Designing an antibody against a CdiA-CT RNase A domain

The target is a bacterial CdiA-CT RNase A domain-containing protein from Streptosporangiaceae, possibly just one domain of it. Its binding site is a helical face flanked by strands and loops.

Target sequence: MPNGILRWEDPAPVKTPTNKEYEPIAAELQKNPNRWAVVAETPDTPEGRRDANRLYNAVKNGYRGFRNDDSGTFQAVTRTITKDGGGKAVLVHVQYVPR

Starting antibody Fv: VH: QVQLVQSGAEVKKPGSSVKVSCKASGYTSTDVQTHWVRQAPGQGLEWIGYIVLYTGLTEYNQKFKDKATITADESTNTAYMELSSLRSEDTAVYYCARDSNGLAYWGQGTLVTVSS VL: DIQMTQSPSTLSASVGDRVTITCSASSSIDGAHWYQQKPGKAPKLLIYTTDKLASGVPARFSGSGSGTEFTLTISSLQPDDFATYYCHQTWDEPYTFGQGTKVEVK

The predicted pose of the binder on its target:
């Protein structure tokens, strides 16, 4: 049984609630309607593809801070590119289309 | 008015492979995901993976990454799924589906029967 | 992996009944999708993103929920509604389905 303070230590960061993860990005897209933006560029690796797909699905389904409603919708597409030097990456393009 | 038409039923022996096709017609984009879903007899639905026909980008359920290979021919708007090293447990109906806020468009399914 | 657990597994009902099916996610997600499937047929999307009605789906179908609990409701069951219903999440890979709820004639 400890009889005093064991150590001064910050708690591990609380994981940010996932339902608002992209809210700042969604807000910026709404301020620039009908314009495609590259929101993510990931390596073409299993981990990078998973990250790109998480964003793609969040846009398509209205998850993680993207709100699709009567006032407008977010759209996403993915693209594979070959970077200078031959490496491959996945881009996620997103736009907001008001109604 | 998107229609997904899959190849016909297959009867295969254990150890062989099979390639199922899924062709889209009507107005349909090739830069959305085409998913594969399996349903064993009397069982529920299992997600296998997807491909984006335009880019060839794929993702797999880890359960199926050594079983299924998803490819595409963008020029014919067709996705393919090859199942390798077939076993009796691979007997199922295999569906393709395209995403549009949920899986809105489904193929008719392809029954693959693996029998000695 | 996110598990989607439906309740009940089987439901006996009569035409005209209000039917409620629930789907519980093993961790919090922003939404779920619902499908209807009849024997020998492909699944049909009913509800996407929790509460949005798919094109051509009758208004007696509705969805609700948030976090870990999602509900499909059929306000007045019709003969065409005897089928198996699946919930589905596209929050995190693998994109899992519930085990299904069979709605059958009482």
């Amino acid at each position: 049984m400890p009889n005093g303070i064991l150590r001064w230590e910050d708690p591990a960061p609380v994981k940010t609630p996932t339902n608002k993860e992209y809210e700042p990005i969604a807000a910026e897209l709404q301020k620039n309607p009908n314009r495609w933006a590259v929101v993510a560029e990931t390596p073409d690796t299993p981990e990078g593809r998973r990250d790109a797909n998480r964003l793609y699905n969040a846009v398509k389904n209205g998850y993680r801070g993207f709100r699709n409603d009567d006032s407008g919708t977010f759209q996403a597409v993915t693209r594979t590119i070959t970077k200078d030097g031959g490496g491959k990456a996945v881009l996620v393009h997103v736009q907001y289309v008001p109604r | 008015q998107v229609q997904l038409v899959q190849s016909g039923a297959e009867v295969k022996k254990p150890g062989s492979s099979v390639k199922v096709s899924c062709k889209a017609s009507g107005y349909t984009s090739t830069d959305v995901q085409t998913h594969w879903v399996r349903q064993a007899p009397g069982q529920g639905l299992e997600w296998i993976g997807y491909i984006v026909l335009y880019t060839g980008l794929t993702e797999y359920n880890q359960k199926f990454k050594d079983k299924a290979t998803i490819t595409a021919d963008e020029s014919t708007n067709t996705a393919y799924m090859e199942l390798s090293s077939l076993r009796s447990e691979d007997t199922a109906v295999y569906y393709c589906a395209r995403d549009s806020n949920g899986l809105a468009y489904w193929g008719q399914g392809t029954l693959v029967t693996v029998s000695s | 992996d996110i598990q989607m657990t439906q309740s009940p597994s089987t439901l006996s009902a009569s035409v005209g009944d209000r039917v409620t099916i629930t789907c519980s996610a093993s961790s919090s997600i922003d939404g779920a999708h619902w499908y209807q499937q009849k024997p020998g047929k492909a699944p049909k999307l009913l509800i996407y993103t929790t509460d949005k009605l798919a094109s051509g789906v009758p208004a007696r179908f509705s969805g609700s929920g948030s976090g870990t609990e999602f509900t499909l409701t059929i306000s007045s069951l019709q003969p065409d509604d005897f089928a198996t219903y699946y919930c589905h999440q596209t929050w995190d890979e693998p994109y899992t389905f519930g085990q299904g709820t069979k709605v059958e004639v009482k």

Numbering runs sequentially along each chain and follows no antibody scheme. Binder residues are marked heavy or light, and all others belong to the target. The helical face carries R49, R50, N53, Y56, N57, K60 and N61, with T78 and R79 on a strand and N19, Y63, R64 and N68 in loops. All structures and binding changes here are computational predictions, not observations. Each variant is made from, and compared with, the working design, meaning the best so far.

1. Q: Would you expect light G31→Y to push affinity up or down? A: Down, in the prediction. Light G31, in CDR-L1, hydrogen bonds through its backbone to target Y63. The variant cannot be placed reliably on the target, so its contacts are unknown. A bulky ring may not fit where the backbone approaches so closely, or the loop may need glycine's flexibility. The starting design stays.

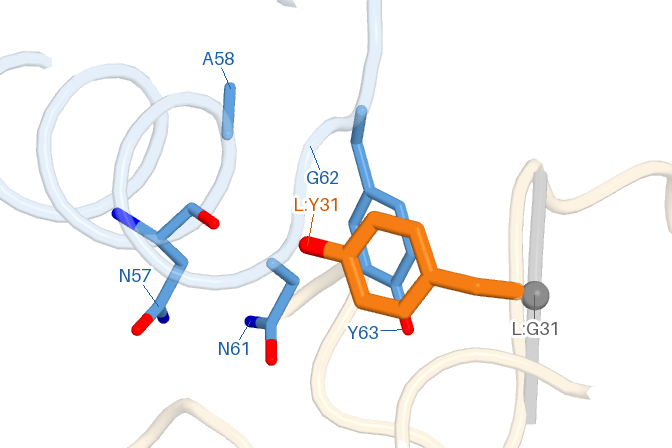
Light G31→Y overlaid on the earlier pose near target N61, G62 and Y63, with the old side chain gray, the new one orange and target residues blue. Each close-up shows one of several predicted models, with close polar atoms joined by dashes; the text follows the consensus of the predictions, so the two can differ.

2. Q: Claim: heavy D31→N + light A32→G + light T49→K makes a better binder. Agree or disagree? A: Disagree; it is predicted to bind worse. In the working design, heavy D31 forms a salt bridge with target R79, light A32 grazes Y63, and light T49 hydrogen bonds to the N61 backbone. Removing an acid and adding a lysine may suit this arginine-rich site poorly, but the variant has no dependable pose and no single replacement can be blamed. None is kept.

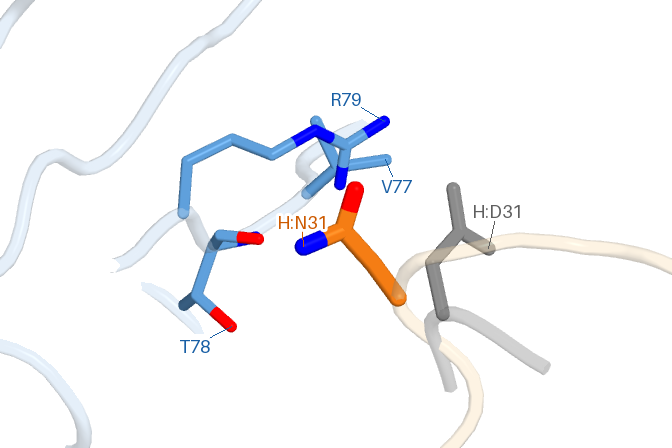
Heavy D31→N overlaid on the earlier pose beside target V77, T78 and R79.

3. Q: Does heavy T55→N cost us anything in binding? A: No, it gains predicted binding. The threonine in CDR-H2 rested against target R79, whereas the asparagine lies against R49. Heavy D31 trades its R79 salt bridge for packing on Y56 and a hydrogen bond to the T78 backbone. Heavy Q33 gains a hydrogen bond to N57, and heavy Y50 stops packing against N53. The benefit may come from this wider resettling of the heavy chain. This becomes the working design.

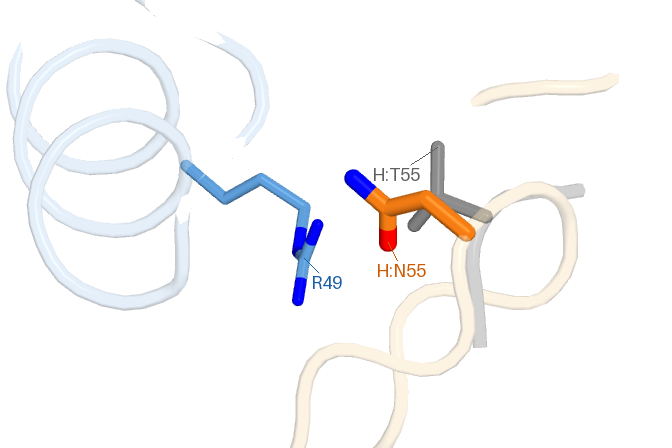
Heavy T55→N beside target R49, with the old binder overlaid on the new pose.

4. Q: Does heavy Q33→N + heavy S100→D weaken or strengthen association with the target? A: It weakens it greatly in the model. Heavy Q33, in CDR-H1, hydrogen bonds to target N53 and N57. Asparagine, one carbon shorter, only brushes the helix, suggesting that reach matters. In CDR-H3, heavy S100 had no stable contact, and the aspartate scarcely meets K60. Heavy N55 also loses its packing against R49. The pair is discarded.

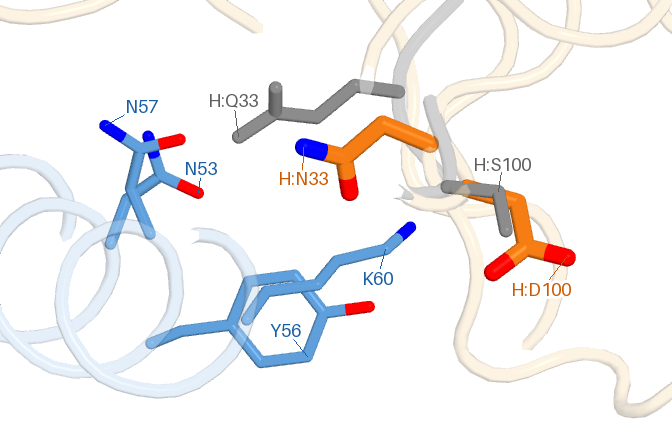
Heavy Q33→N + heavy S100→D with target N53, Y56, N57 and K60.

5. Q: Does light T49→N improve binding? A: No, it makes predicted binding worse. Both threonine and asparagine at this CDR-L2 position hydrogen bond to the backbone of target N61, so the direct contact does not explain the result. Nearby light K52 loses its hydrogen bond to the N68 backbone, which may reflect a shift in the loop. The threonine stays.

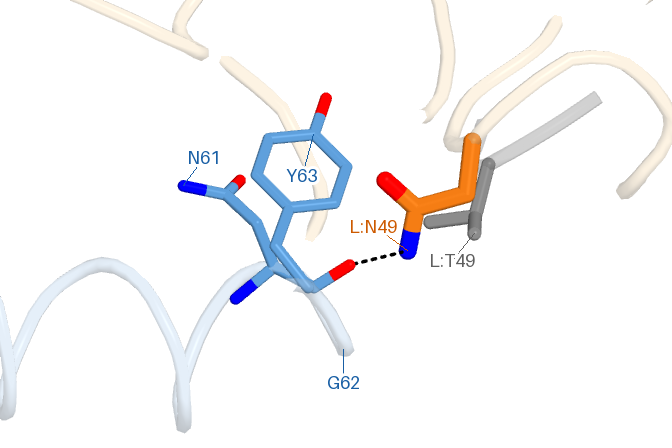
Light T49→N with target N61, G62 and Y63.

6. Q: In your opinion, does heavy Y54→S + heavy N55→G move affinity up or down? A: Down, as computed. Heavy Y54 hydrogen bonded to target T78, and heavy N55 leaned on R49. Their small successors merely skim R79 and T80. Heavy D31 returns to its R79 salt bridge and heavy Q33 lets go of N57, undoing much of the rearrangement in variant 3. CDR-H2 probably needs more side chain here to hold that arrangement. Neither replacement is kept.

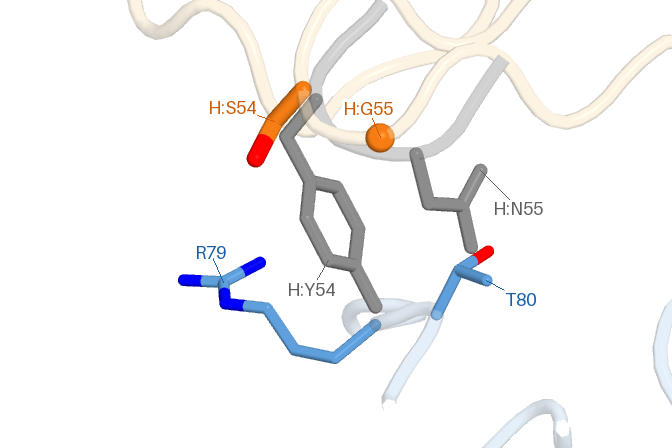
Heavy Y54→S + heavy N55→G near target R79 and T80, with the old binder overlaid on the new pose.

7. Q: Claim: heavy D31→S + heavy V32→A binds better than the working design. Agree or disagree? A: Disagree; predicted binding is about equal. Serine preserves the aspartate's packing against target Y56 and its hydrogen bond to the T78 backbone, and adds a bond to the T78 side chain. The valine had no lasting contact, and alanine hardly reaches Y56. A negative charge thus seems dispensable at heavy position 31. The working design is unchanged.

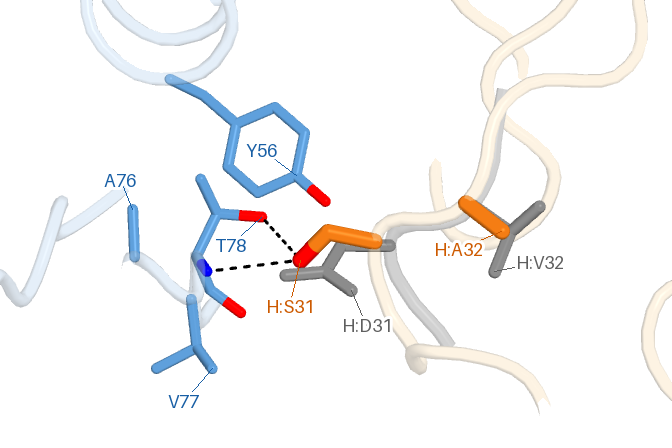
Heavy D31→S + heavy V32→A with target Y56, V77 and T78.

8. Q: Does heavy S29→P + heavy D31→S + light T90→N cost any binding? A: No, the model shows a gain. Heavy position 29 makes no steady contact before or after, though proline could stiffen CDR-H1. Heavy S31 still engages target Y56 and T78. In CDR-L3, light T90 hydrogen bonded to N61 and Y63; asparagine gives up N61 but both bonds to and packs against Y63. Elsewhere, heavy D99 gains a salt bridge with K60, light H33 a hydrogen bond to Y63, and heavy N55 a backbone hydrogen bond to R49. The credit cannot be divided, and all three replacements enter the working design.

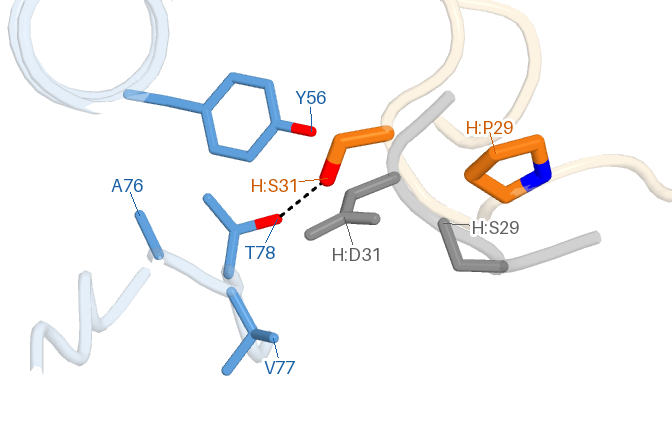
Heavy D31→S + heavy S29→P with target Y56, V77 and T78.

9. Q: Does heavy Y54→I + heavy D99→L + light Y95→D weaken or strengthen the association? A: It weakens the predicted association severely. Isoleucine cannot supply the hydrogen bond from heavy Y54 to target T78. Leucine removes the K60 salt bridge and sits against N61, while light position 95 loses its faint contact with N57. The antibody adopts a different pose, perhaps because polar anchors have gone, so the individual effects cannot be separated. The variant is dropped.

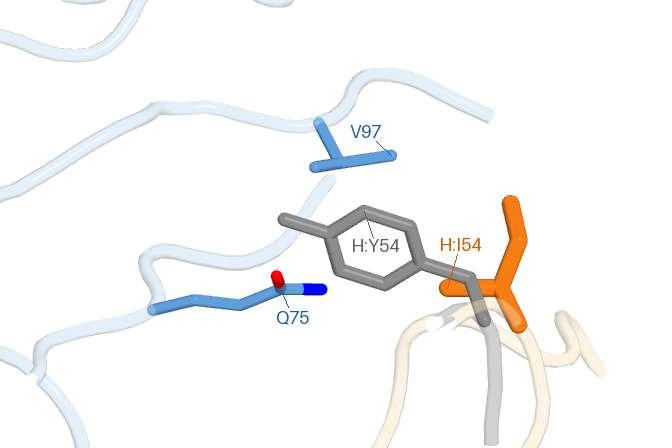
Heavy Y54→I near target Q75 and V97, with the old binder overlaid on the new pose.

10. Q: Does heavy Q33→I improve binding? A: No, binding is expected to worsen. Glutamine's amide hydrogen bonds to target N53 and N57, whereas isoleucine has no polar side-chain group and only grazes N53. Heavy S31 also loses its hold on Y56 and T78, and heavy N55 its backbone bond to R49. This lone replacement suggests that the glutamine both grips the helix and helps position its neighbours. Heavy Q33 stays.

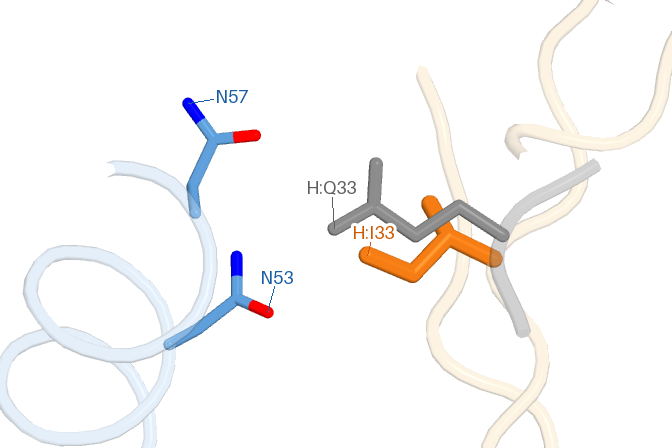
Heavy Q33→I with target N53 and N57.

11. Q: Which way would you expect heavy S31→H + light W91→Y to push affinity? A: Up, according to the prediction. Histidine retains serine's contacts with target Y56 and T78, adds a hydrogen bond to N53, and packs against N53 and T78. In CDR-L3, tyrosine keeps tryptophan's packing against Y63 and R64 and its backbone bond to R64, while exchanging packing on T18 and N19 for hydrogen bonds to N19 and R64. Light D92 gains a salt bridge with R64. Rings that pack and also offer well-placed polar groups seem to suit this surface, though either replacement could be responsible. Both are carried forward.

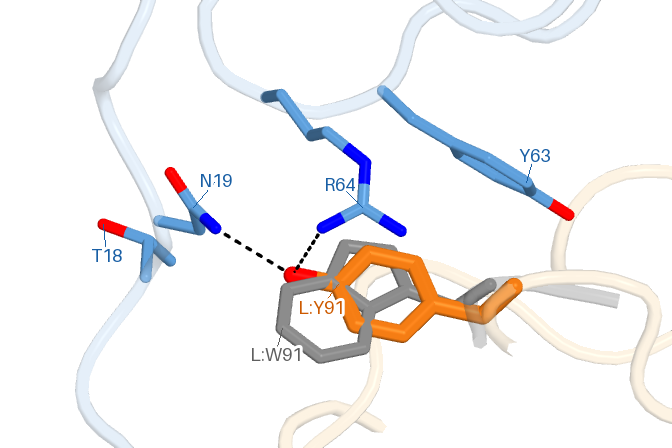
Light W91→Y with target T18, N19, Y63 and R64.

12. Q: Claim: heavy T30→E is a better binder than the working design. Agree or disagree? A: Disagree; the two are modelled as about equal. The CDR-H1 threonine only skirts target T78 and R79, and the longer glutamate forms a salt bridge with R79. That pairing may repay little more than the cost of shedding water and ordering a flexible side chain. The replacement is not adopted.

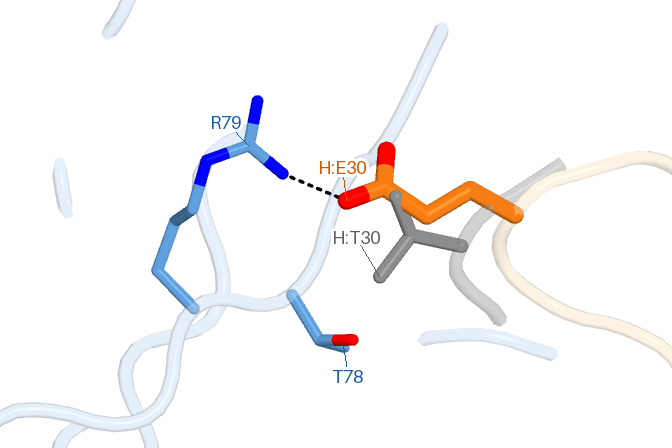
Heavy T30→E with target T78 and R79.

13. Q: Does heavy Y50→K cost us anything in binding? A: Yes, the predicted loss is large. Heavy Y50, in CDR-H2, hydrogen bonds to target N53. No trustworthy pose emerges with lysine, so its contacts cannot be read. A flexible positive side chain may be unwelcome near R49 and R50, and the lost ring may have supported the antibody's own binding surface. The tyrosine stays.

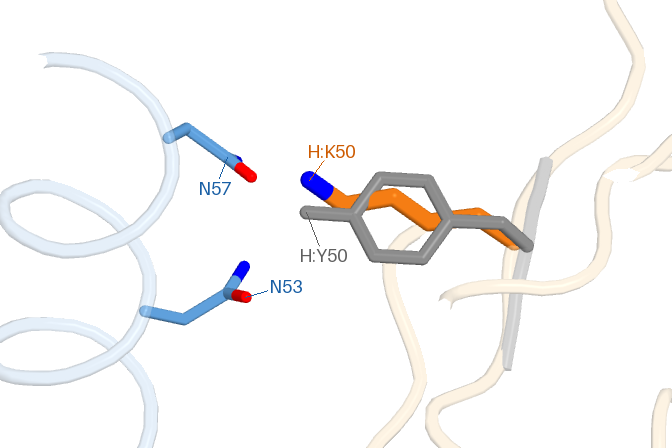
Heavy Y50→K overlaid on the earlier pose beside target N53 and N57.

14. Q: Does heavy H31→S + heavy Q33→N + heavy N101→V weaken or strengthen the association? A: It weakens it, as computed. Serine engages target Y56 but lacks histidine's contacts with N53 and T78. Asparagine at heavy position 33 again fails to hydrogen bond to N53 and N57. Valine packs against K60 and N61, where heavy N101 had scarcely touched K60, but this apparently cannot offset the losses. Light K52 also loses its bond to N68. None of the three is kept.

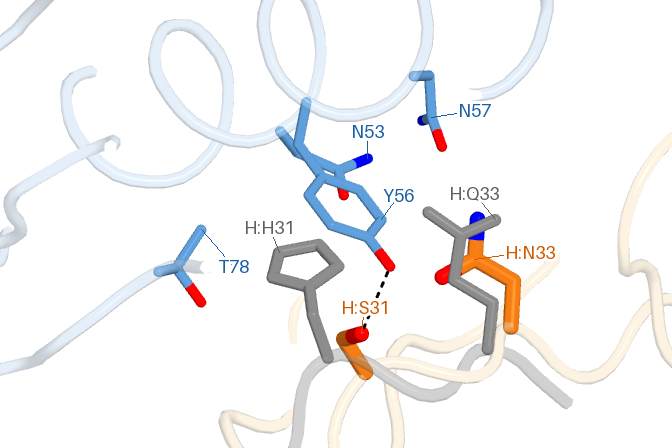
Heavy H31→S + heavy Q33→N with target N53, Y56, N57 and T78.

15. Q: Does heavy V32→A + heavy S100→D improve binding? A: No, the prediction is roughly neutral. Heavy position 32 has no stable target contact with either side chain. Heavy S100 lay at the fringe of target K60 and N61, and the aspartate forms a salt bridge with K60 while heavy D99 loses its own. The lysine seems simply to change partners. The working design stands.

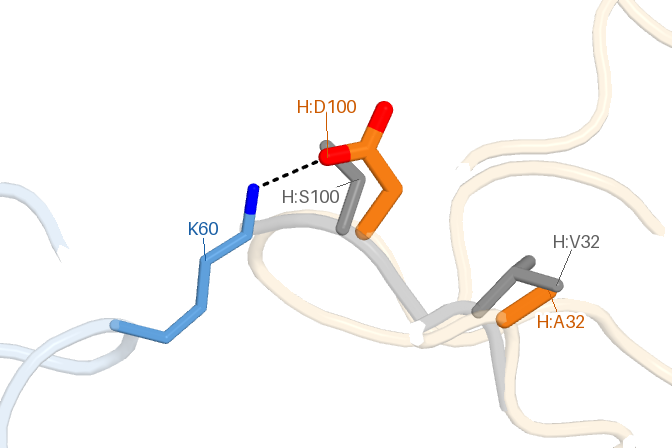
Heavy S100→D + heavy V32→A with target K60.

16. Q: What is your view: does heavy H31→N + heavy Y50→L + light K52→Y send affinity up or down? A: Down, in the model. Asparagine maintains contact with target Y56 and T78 but loses histidine's hold on N53. Leucine forfeits the hydrogen bond from heavy Y50 to that same residue. Tyrosine at light position 52 bonds to the N68 backbone as lysine did. Poorer engagement of N53 is a plausible cause, although no replacement is isolated. The variant is set aside.

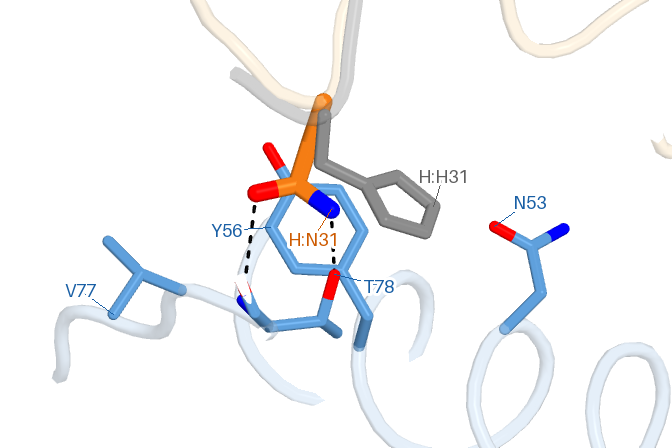
Heavy H31→N with target N53, Y56, V77 and T78.

17. Q: Claim: heavy S100→D alone gives a better binder. Agree or disagree? A: Disagree; computed binding is about the same. Where serine made only glancing contact, aspartate again takes over the target K60 salt bridge from heavy D99. This also points to heavy Q33→N as the likelier source of the loss in variant 4, though that variant was built on an earlier design. The serine stays.

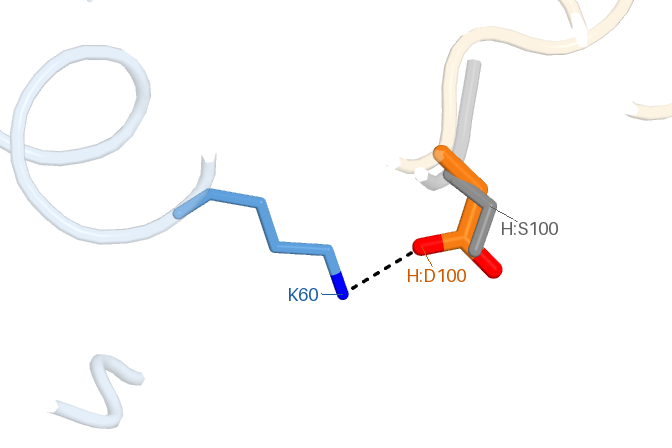
Heavy S100→D with target K60.

The best design overall is variant 11, which is predicted to bind far better than the start and has a confidently modelled interface. Relative to the start, it carries heavy S29→P + heavy D31→H + heavy T55→N + light T90→N + light W91→Y.

Final sequence: VH: QVQLVQSGAEVKKPGSSVKVSCKASGYTPTHVQTHWVRQAPGQGLEWIGYIVLYNGLTEYNQKFKDKATITADESTNTAYMELSSLRSEDTAVYYCARDSNGLAYWGQGTLVTVSS VL: DIQMTQSPSTLSASVGDRVTITCSASSSIDGAHWYQQKPGKAPKLLIYTTDKLASGVPARFSGSGSGTEFTLTISSLQPDDFATYYCHQNYDEPYTFGQGTKVEVK

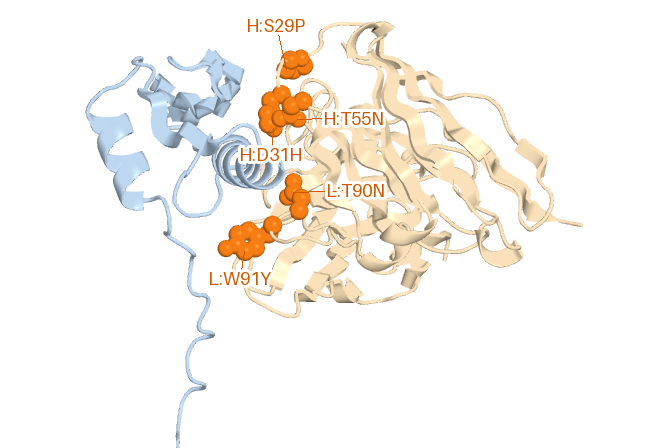
The whole final complex, with the target pale blue, the binder pale orange and side chains that differ from the start as orange spheres.

What does this target want from a binder? The predictions favor polar side chains with enough reach to surround target N53: histidine at heavy 31, which also packs against Y56 and T78, glutamine at heavy 33, which extends to N57, and tyrosine at heavy 50. Beside them, they favor asparagine at heavy 55 against R49 and retain heavy Y54 as a hydrogen-bond partner for T78. Heavy L57 and heavy E59 cover the R49 and R50 patch, though neither was varied.

On the light chain, the favored design meets target Y63 and R64 with side chains that both pack and hydrogen bond, asparagine at light 90 and tyrosine at light 91, each introduced alongside other replacements. It keeps glycine at light 31 and threonine at light 49. Acids at heavy 99 and light 92 pair with K60 and R64, respectively.

The predictions argue against a shorter or nonpolar side chain at heavy 33, lysine at heavy 50, a bulky ring at light 31, and shrinking heavy 54 and 55 together. Extra acids near target R79 or K60 form salt bridges but bring no clear predicted gain.